Q: The target is a cupin type-2 domain-containing protein from Rhodococcus: MPGEVMRRVVTVEVDGRSKIALNEEVSAGSYYQEIWAHDDVDQLGSDPGTEPHATVPAPGQTRFRMVSVPPHSEVQAEVAEIVARGEDVRLVMETDEEGWHRTETLDYVYVLDGPVELLVDDESVVIEPGDTVVQRSTNHAWRNHGDEPIRLLVFMAALR

The starting binder is a nanobody, numbered sequentially along its chain: QVQLVESGGGSAQPGGSLRLSCAVSGSTDDIKNDGWFRQAPGKQRELVARIFIESDKTNYADSVKGRFTISRDNGWNTVYLQSNSLKPEDSAVYYCNVEPKDDENGYHFEYWGQGTQVTVSS

This is the structural model for those sequences.
């Protein structure tokens, strides 16, 4: 389908002049596509970019990514398989068995597909395509009750 | 083991009402939230309503706001969906859902009922 490939454009300053450093397709991923990883906002140009890096940013770091939220029924099926093998769901999926997690980050989210339910400890809201979310380091779960993956564009910045 | 048994489905005329019930039984003592979902032929399953046990907060699909009410009877461990002003578009199989609180192993799955059919005449 035309438009399926997401591109990244990264700018840089060289000798006082602005330039395009990268103009390329973003690699496919199973659960997310990393657009850019930035490890020191005070030291532009020393970023990992697309090189191996920690998934959750540390203080001073940011992450910009397209996240795929699979149907919750598929998540539940995968969790059942992990448990049947005797493995730790938190180590394999980085969430609990029902998708709950918390990171020490401020997340800015634009929702491309939906509907998707955002649950926090004592309430939830249904989010539609085009909606935005500011996740302020709270325990939460994304629930996709449909039968197709949905996409979230996410910018994460570490707290402290 | 938790068992969920839905009842109260059936046929209705447009503008009519049905009260769906979900009896929750079994060995779980701690429930985080209860929900009602529905699935019409050729459509994906959608959340209709959810109620959070500790806060009593509720969430509704836009398509049912003002017409449907989720509630819980603490004494009988039963969740209800009062479905008023029914439309042909509300025809679907309705499923009850329970999400338990975390257990010591981090293992908890949502529980689902078998579903109850609601049919609203066109």
């Amino acid at each position: 389908m035309p438009g399926e490939v997401m591109r990244r454009v990264v700018t840089v300053e060289v000798d006082g002049r602005s330039k395009i450093a990268l103009n390329e397709e973003v690699s496919a991923g199973s659960y997310y596509q990393e657009i850019w990883a930035h490890d020191d906002v005070d030291q532009l140009g020393s970023d990992p970019g697309t090189e191996p890096h920690a998934t959750v940013p540390a203080p001073g770091q940011t992450r910009f990514r397209m996240v795929s939220v699979p149907p919750h029924s598929e998540v539940q099926a995968e969790v059942a398989e992990i448990v049947a093998r005797g493995e730790d769901v938190r180590l394999v999926m980085e969430t609990d068995e029902e998708g709950w997690h918390r990171t020490e980050t401020l997340d800015y989210v634009y929702v491309l597909d939906g509907p998707v339910e955002l649950l926090v400890d004592d309430e939830s809201v249904v989010i539609e395509p085009g909606d935005t979310v500011v996740q302020r380091s709270t325990n939460h779960a994304w629930r996709n009750h449909g039968d197709e993956p949905i996409r979230l564009l996410v910018f994460m910045a570490a707290l402290r | 083991q938790v068992q969920l048994v839905e009842s109260g489905g059936g046929s209705a005329q447009p503008g009519g009402s049905l009260r769906l019930s979900c009896a929750v039984s079994g060995s779980t003592d701690d429930i985080k939230n209860d929900g009602w979902f529905r699935q019409a032929p050729g459509k994906q399953r959608e959340l209709v309503a959810r109620i959070f046990i500790e806060s009593d907060k509720t969430n509704y699909a836009d398509s049912v706001k003002g017409r449907f009410t989720i509630s819980r009877d603490n004494g009988w461990n039963t969740v209800y969906l009062q479905s008023n002003s029914l439309k042909p578009e509300d025809s679907a199989v309705y499923y009850c859902n329970v999400e338990p609180k975390d257990d010591e192993n981090g293992y908890h799955f949502e529980y689902w009922g078998q579903g109850t059919q609601v049919t609203v005449s066109s």

A: All structures and binding outcomes here are computed, and none has been measured.

Q: The first step puts lysine in place of Glu54, a CDR2 residue that grazes the target's Asp122. What is the net effect on binding?

A: A predicted gain, so the swap stays. Lys54 rests against Asp122, and a positive side chain probably suits this acidic loop better than a negative one.

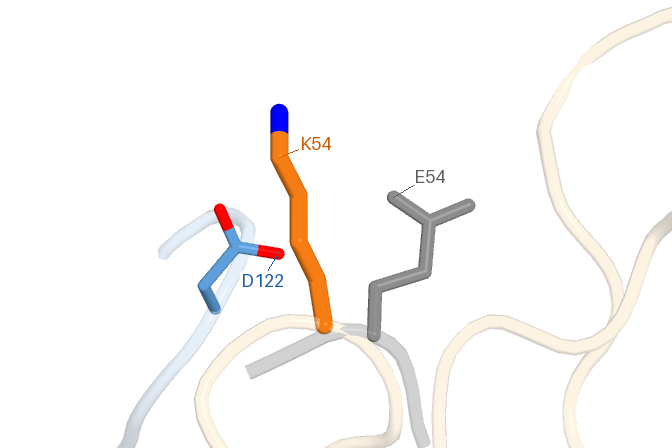
Lysine in place of Glu54 by the target's Asp122, with the old side chain gray, the new one orange and target residues blue. These views use one predicted model apiece and draw its polar contacts as dashes; the description keeps to bonds found in a majority of the models.

Q: Next come alanine in place of CDR1's Asp34, which has no steady contact, and aspartate in place of CDR3's Glu110, which hydrogen-bonds to the target's Gln76, pairs with Arg143 and lies against the like-charged Glu98. Briefly, what happens to binding?

A: It is predicted to improve, and both swaps carry forward. Ala34 stays out of contact. Asp110 gives up Arg143 but leaves Glu98, hydrogen-bonding to the target's His72 and, through backbone, Gln76. The binder's His108 also bonds to Gln76. Relieved repulsion may help, though neither swap is tested alone.

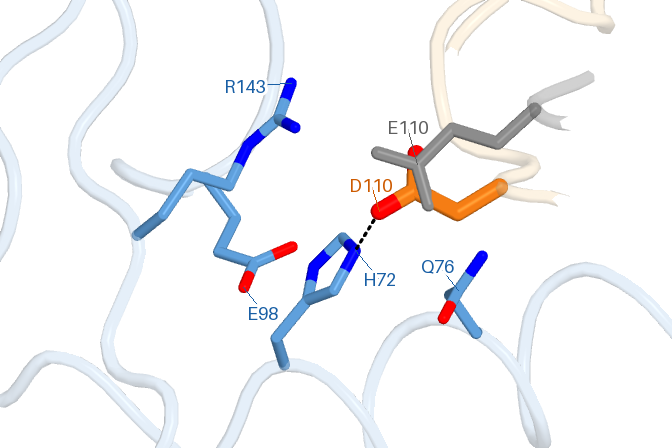
Aspartate in place of Glu110, with the target's His72, Gln76, Glu98 and Arg143.

Q: Now CDR3 takes glutamate in place of Gly106, which has no steady contact, and aspartate in place of His108, which touches the target's Gln76 and Gly99. Is binding raised, lowered or preserved?

A: Sharply lowered, in the prediction. Both acids brush the target's Glu97, and Asp108 also Glu98, suggesting repulsion. The bonds from binder position 108 to Gln76 and from Asp110 to His72 disappear.

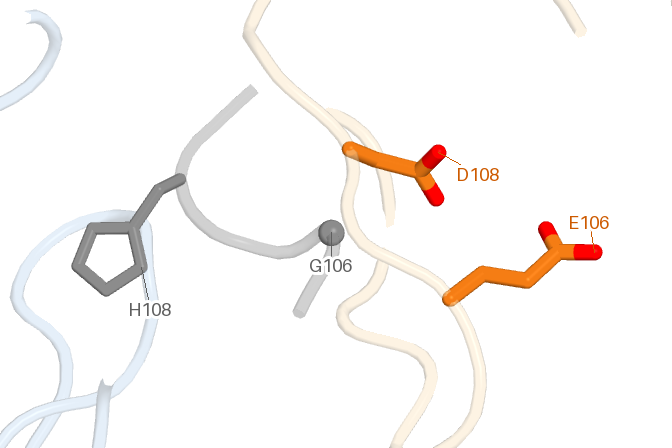
Glutamate in place of Gly106 and aspartate in place of His108, with the old binder laid onto the new pose.

Q: How does glutamate in place of Gly106 rate for affinity on its own?

A: Negative, the prediction says, though less so than the pair. Glu106 skims the target's Arg90 and Glu97, and the same two bonds go. The loop may need glycine's flexibility or lack of charge.

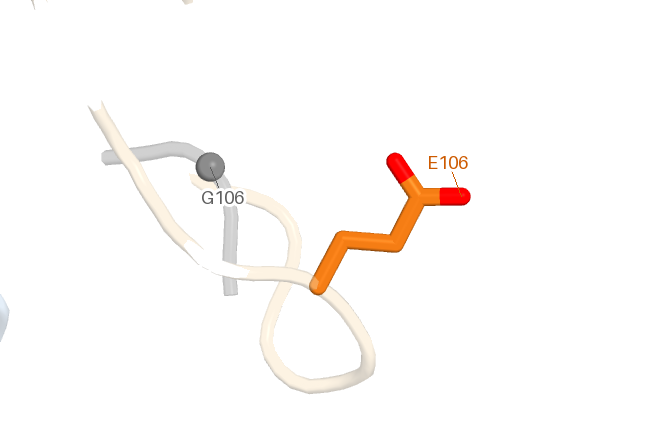
Glutamate in place of Gly106, with the old binder laid onto the new pose.

Q: With phenylalanine in place of CDR3's Tyr107, which lies against the target's Gly99, is binding tightened or loosened?

A: Seemingly neither, as modelled, so tyrosine stays. Phe107 touches the target's Val89, Asp96 and Gly99, and the hydroxyl appears dispensable.

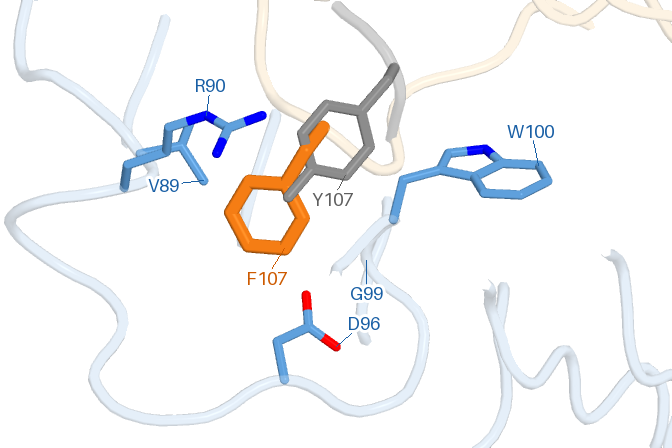
Phenylalanine in place of Tyr107, with the target's Val89, Arg90, Asp96, Gly99 and Trp100.

Q: CDR3's Asp102 rests on the target's Trp100. What is the net effect of phenylalanine in its place?

A: A large predicted loss of binding. The ring finds no steady partner, and the binder's His108 and Asp110 lose their bonds to Gln76 and His72. The aspartate may help shape the loop.

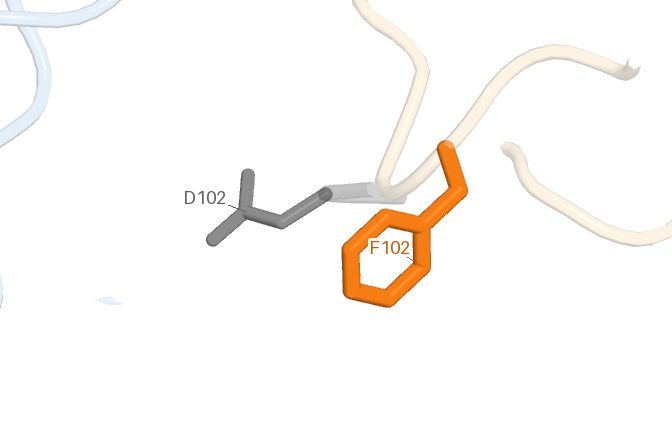
Phenylalanine in place of Asp102, with the old binder laid onto the new pose.

Q: What about tyrosine in place of CDR3's Asn105, which touches the target's Val89, together with glutamate in place of the contact-free Gly106?

A: That impairs predicted binding. Neither new residue holds a contact, and the same bonds to Gln76 and His72 go. Glu106 alone does similar harm, so tyrosine's share is unclear.

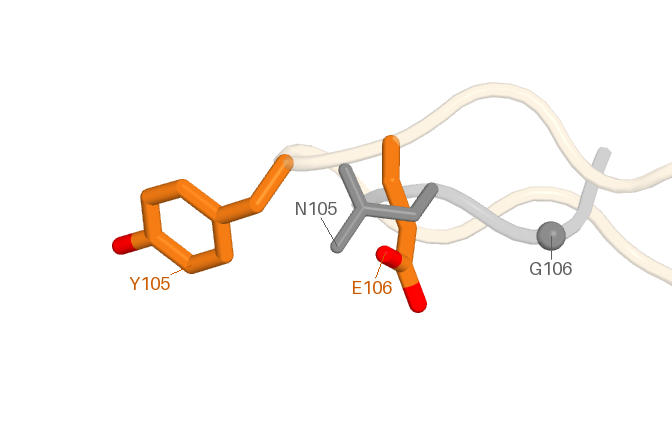
Tyrosine in place of Asn105 and glutamate in place of Gly106, with the old binder laid onto the new pose.

Q: Also in CDR3, take tyrosine in place of Lys101, which has no steady contact, and leucine in place of Phe109, which sits on the target's helix at Val79, Ala80 and Val83. Does binding rise, fall or hold?

A: It is predicted to rise, and both swaps join the best design so far. Tyr101 makes no steady contact. Leu109 nestles against Gln76, Val79 and Ala80, while the binder's Asn105 gains a backbone hydrogen bond to the target's Arg90. Leucine may fit the helix better, but this step cannot separate the swaps.

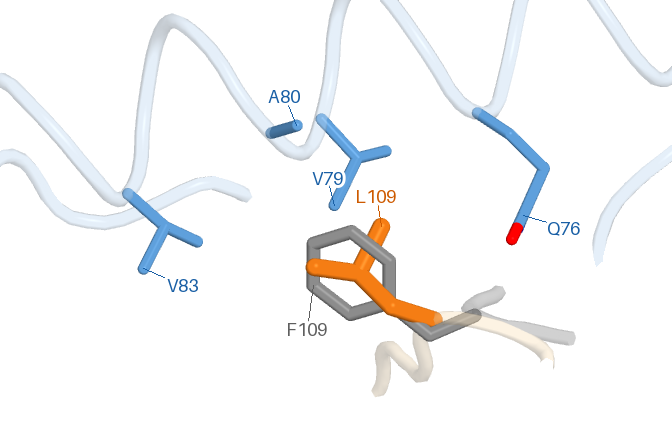
Leucine in place of Phe109, with the target's Gln76, Val79, Ala80 and Val83.

Q: CDR2's Ser55 hydrogen-bonds to the backbone of the target's Asp122. How do histidine in place of Ser55 and tryptophan in place of Asn105, Arg90's partner, rate for affinity?

A: Strongly negative, by prediction. His55 loses contact, Trp105 only grazes the target's Arg90, Asp96 and Trp100, and the binder's Lys57 loses its salt bridge to Glu123. Either ring could be too bulky.

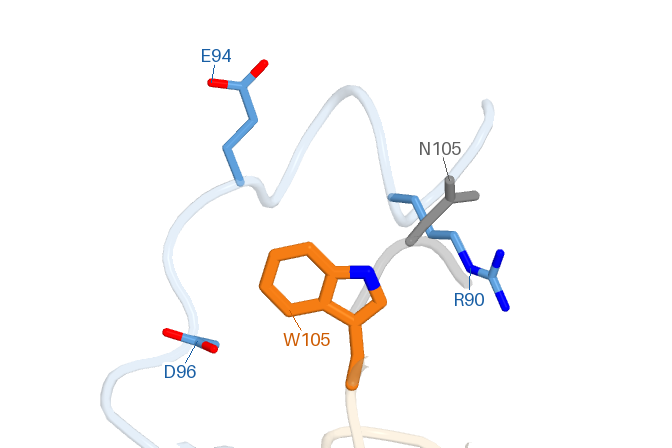
Tryptophan in place of Asn105, with the target's Arg90, Glu94 and Asp96 and the old binder laid onto the new pose.

Q: Does tyrosine in place of Leu109, on the target's Gln76, Val79 and Ala80, tighten or loosen binding?

A: It loosens it greatly in the model. Tyr109 merely skims the target's Val79, Val83 and Glu98, and the binder's backbone bonds to Arg90 and Gln76 vanish. The larger ring probably unseats CDR3.

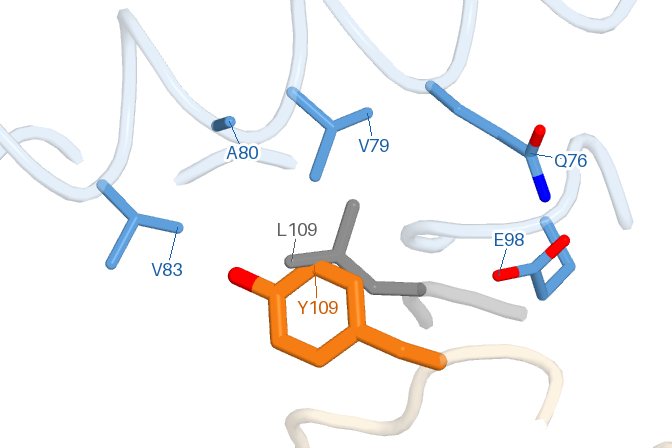
Tyrosine in place of Leu109, with the target's Gln76, Val79, Ala80, Val83 and Glu98.

Q: CDR2's Phe52 covers the target's Asp121 through Ser124. What is the net effect of glycine in place of both Phe52 and the helix-facing Leu109?

A: A large predicted loss, with no reliable placement on the target. Stripping both side chains presumably removes too much packing.

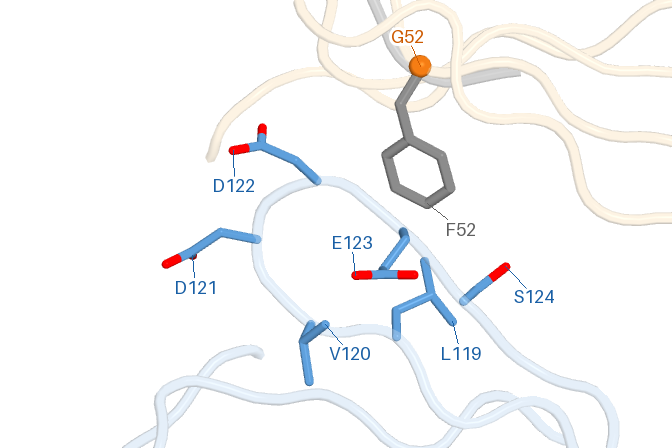
Glycine in place of Phe52, laid onto the earlier pose, with the target's Leu119 through Ser124.

Q: CDR2's Arg50 forms a salt bridge with the target's Glu117 and lies on Leu119, while CDR3's Glu104 brushes Arg90. What do isoleucine in place of Arg50 and glycine in place of Glu104 do?

A: They severely impair predicted binding, leaving no trustworthy pose. The missing salt bridge is a plausible cause, though the glycine may contribute.

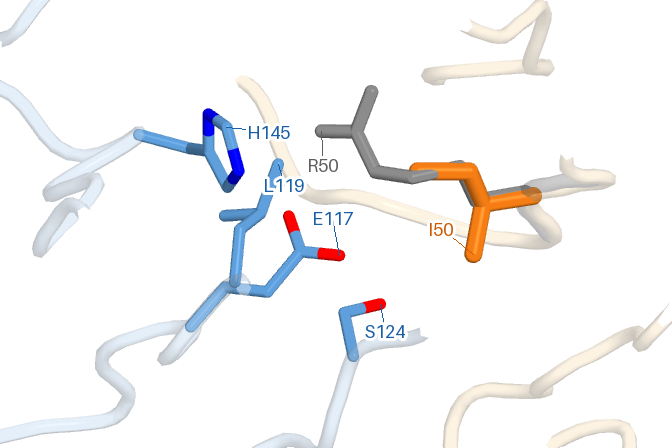
Isoleucine in place of Arg50, laid onto the earlier pose, with the target's Glu117, Leu119, Ser124 and His145.

Q: Consider glutamate in place of CDR3's Asp103, which has no steady contact, and phenylalanine in place of Leu109 on the target's helix. Is binding raised, lowered or preserved?

A: The prediction lowers it steeply. Glu103 finds no partner, Phe109 keeps only the target's Val79, and the backbone bonds to Arg90 and Gln76 go. This resembles Tyr109, suggesting a ring fits poorly, though Glu103 could share the blame.

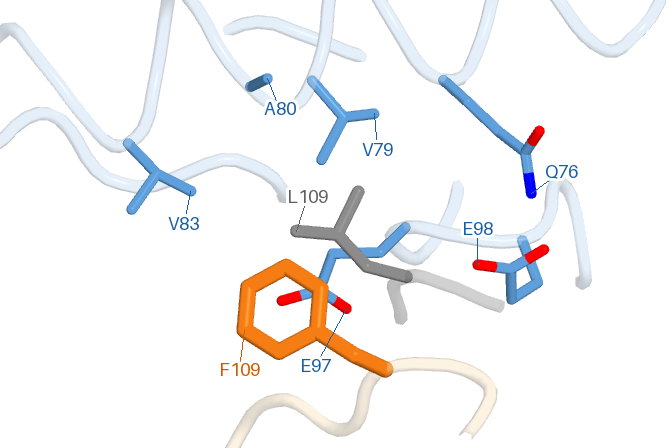
Phenylalanine in place of Leu109, with the target's Gln76, Val79, Ala80, Val83, Glu97 and Glu98.

Q: How would you rate glutamine in place of Ser55, which bonds to the backbone of the target's Asp122?

A: Strongly negative for predicted affinity. Gln55 still hydrogen-bonds to Asp122 and rests against it, while the binder's Leu109 slips off Gln76. The contacts do not explain so large a drop.

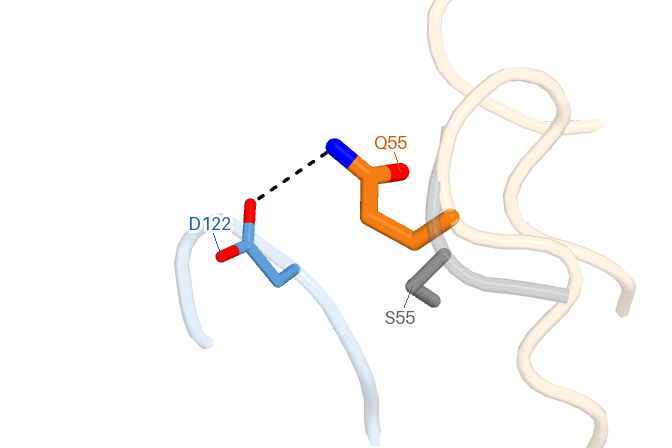
Glutamine in place of Ser55, with the target's Asp122.

Q: With serine in place of Phe52, over the target's Asp121 through Ser124, is binding tightened or loosened?

A: Greatly loosened, as computed, with no dependable pose. This swap suffices alone, so the ring's broad packing appears essential.

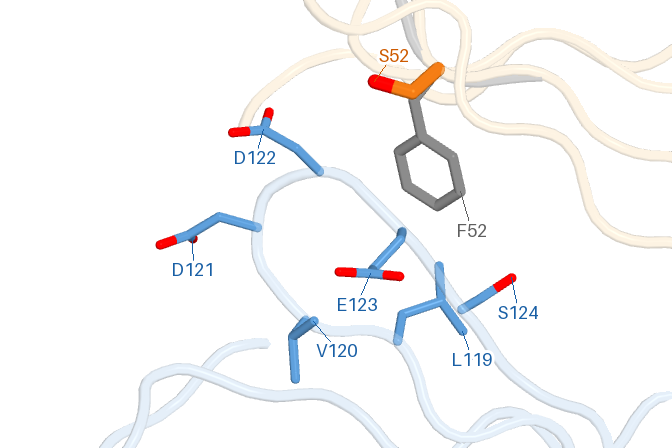
Serine in place of Phe52, laid onto the earlier pose, with the target's Leu119 through Ser124.

Q: Which design comes out best overall?

A: The one carrying Ala34, Lys54, Tyr101, Leu109 and Asp110. It is predicted to bind far better than the start, with moderate confidence in its interface: QVQLVESGGGSAQPGGSLRLSCAVSGSTDDIKNAGWFRQAPGKQRELVARIFIKSDKTNYADSVKGRFTISRDNGWNTVYLQSNSLKPEDSAVYYCNVEPYDDENGYHLDYWGQGTQVTVSS

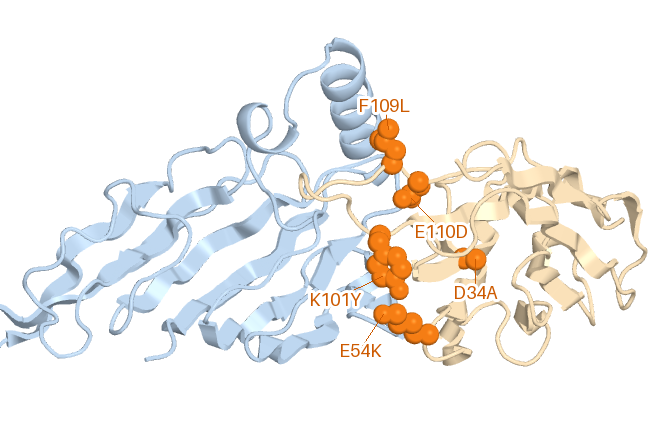
The final complex, with the target pale blue, the binder pale orange and the changed side chains as orange spheres.

Q: What does this target want from a binder?

A: Along the target's acidic stretch from Glu117 to Ser124, the predictions favor an aromatic ring at binder position 52, a small hydrogen-bonding serine at 55, and positive partners, Arg50 for Glu117 and Lys57 for Glu123. They prefer lysine to glutamate at 54, although its contact does not persist in the final model.

Against the target's helices, they favor leucine at binder position 109, a ring at 107 and aspartate at 110 to reach His72, with backbone bonds from Asn105 to Arg90 and His108 to Gln76. The binder's Glu99 keeps its salt bridge to Arg143, though no step tests it.

They disfavor shrinking the binder's Phe52, enlarging Ser55, putting rings at 102 or 109, and adding acids at 106 and 108 near the target's Glu97 and Glu98.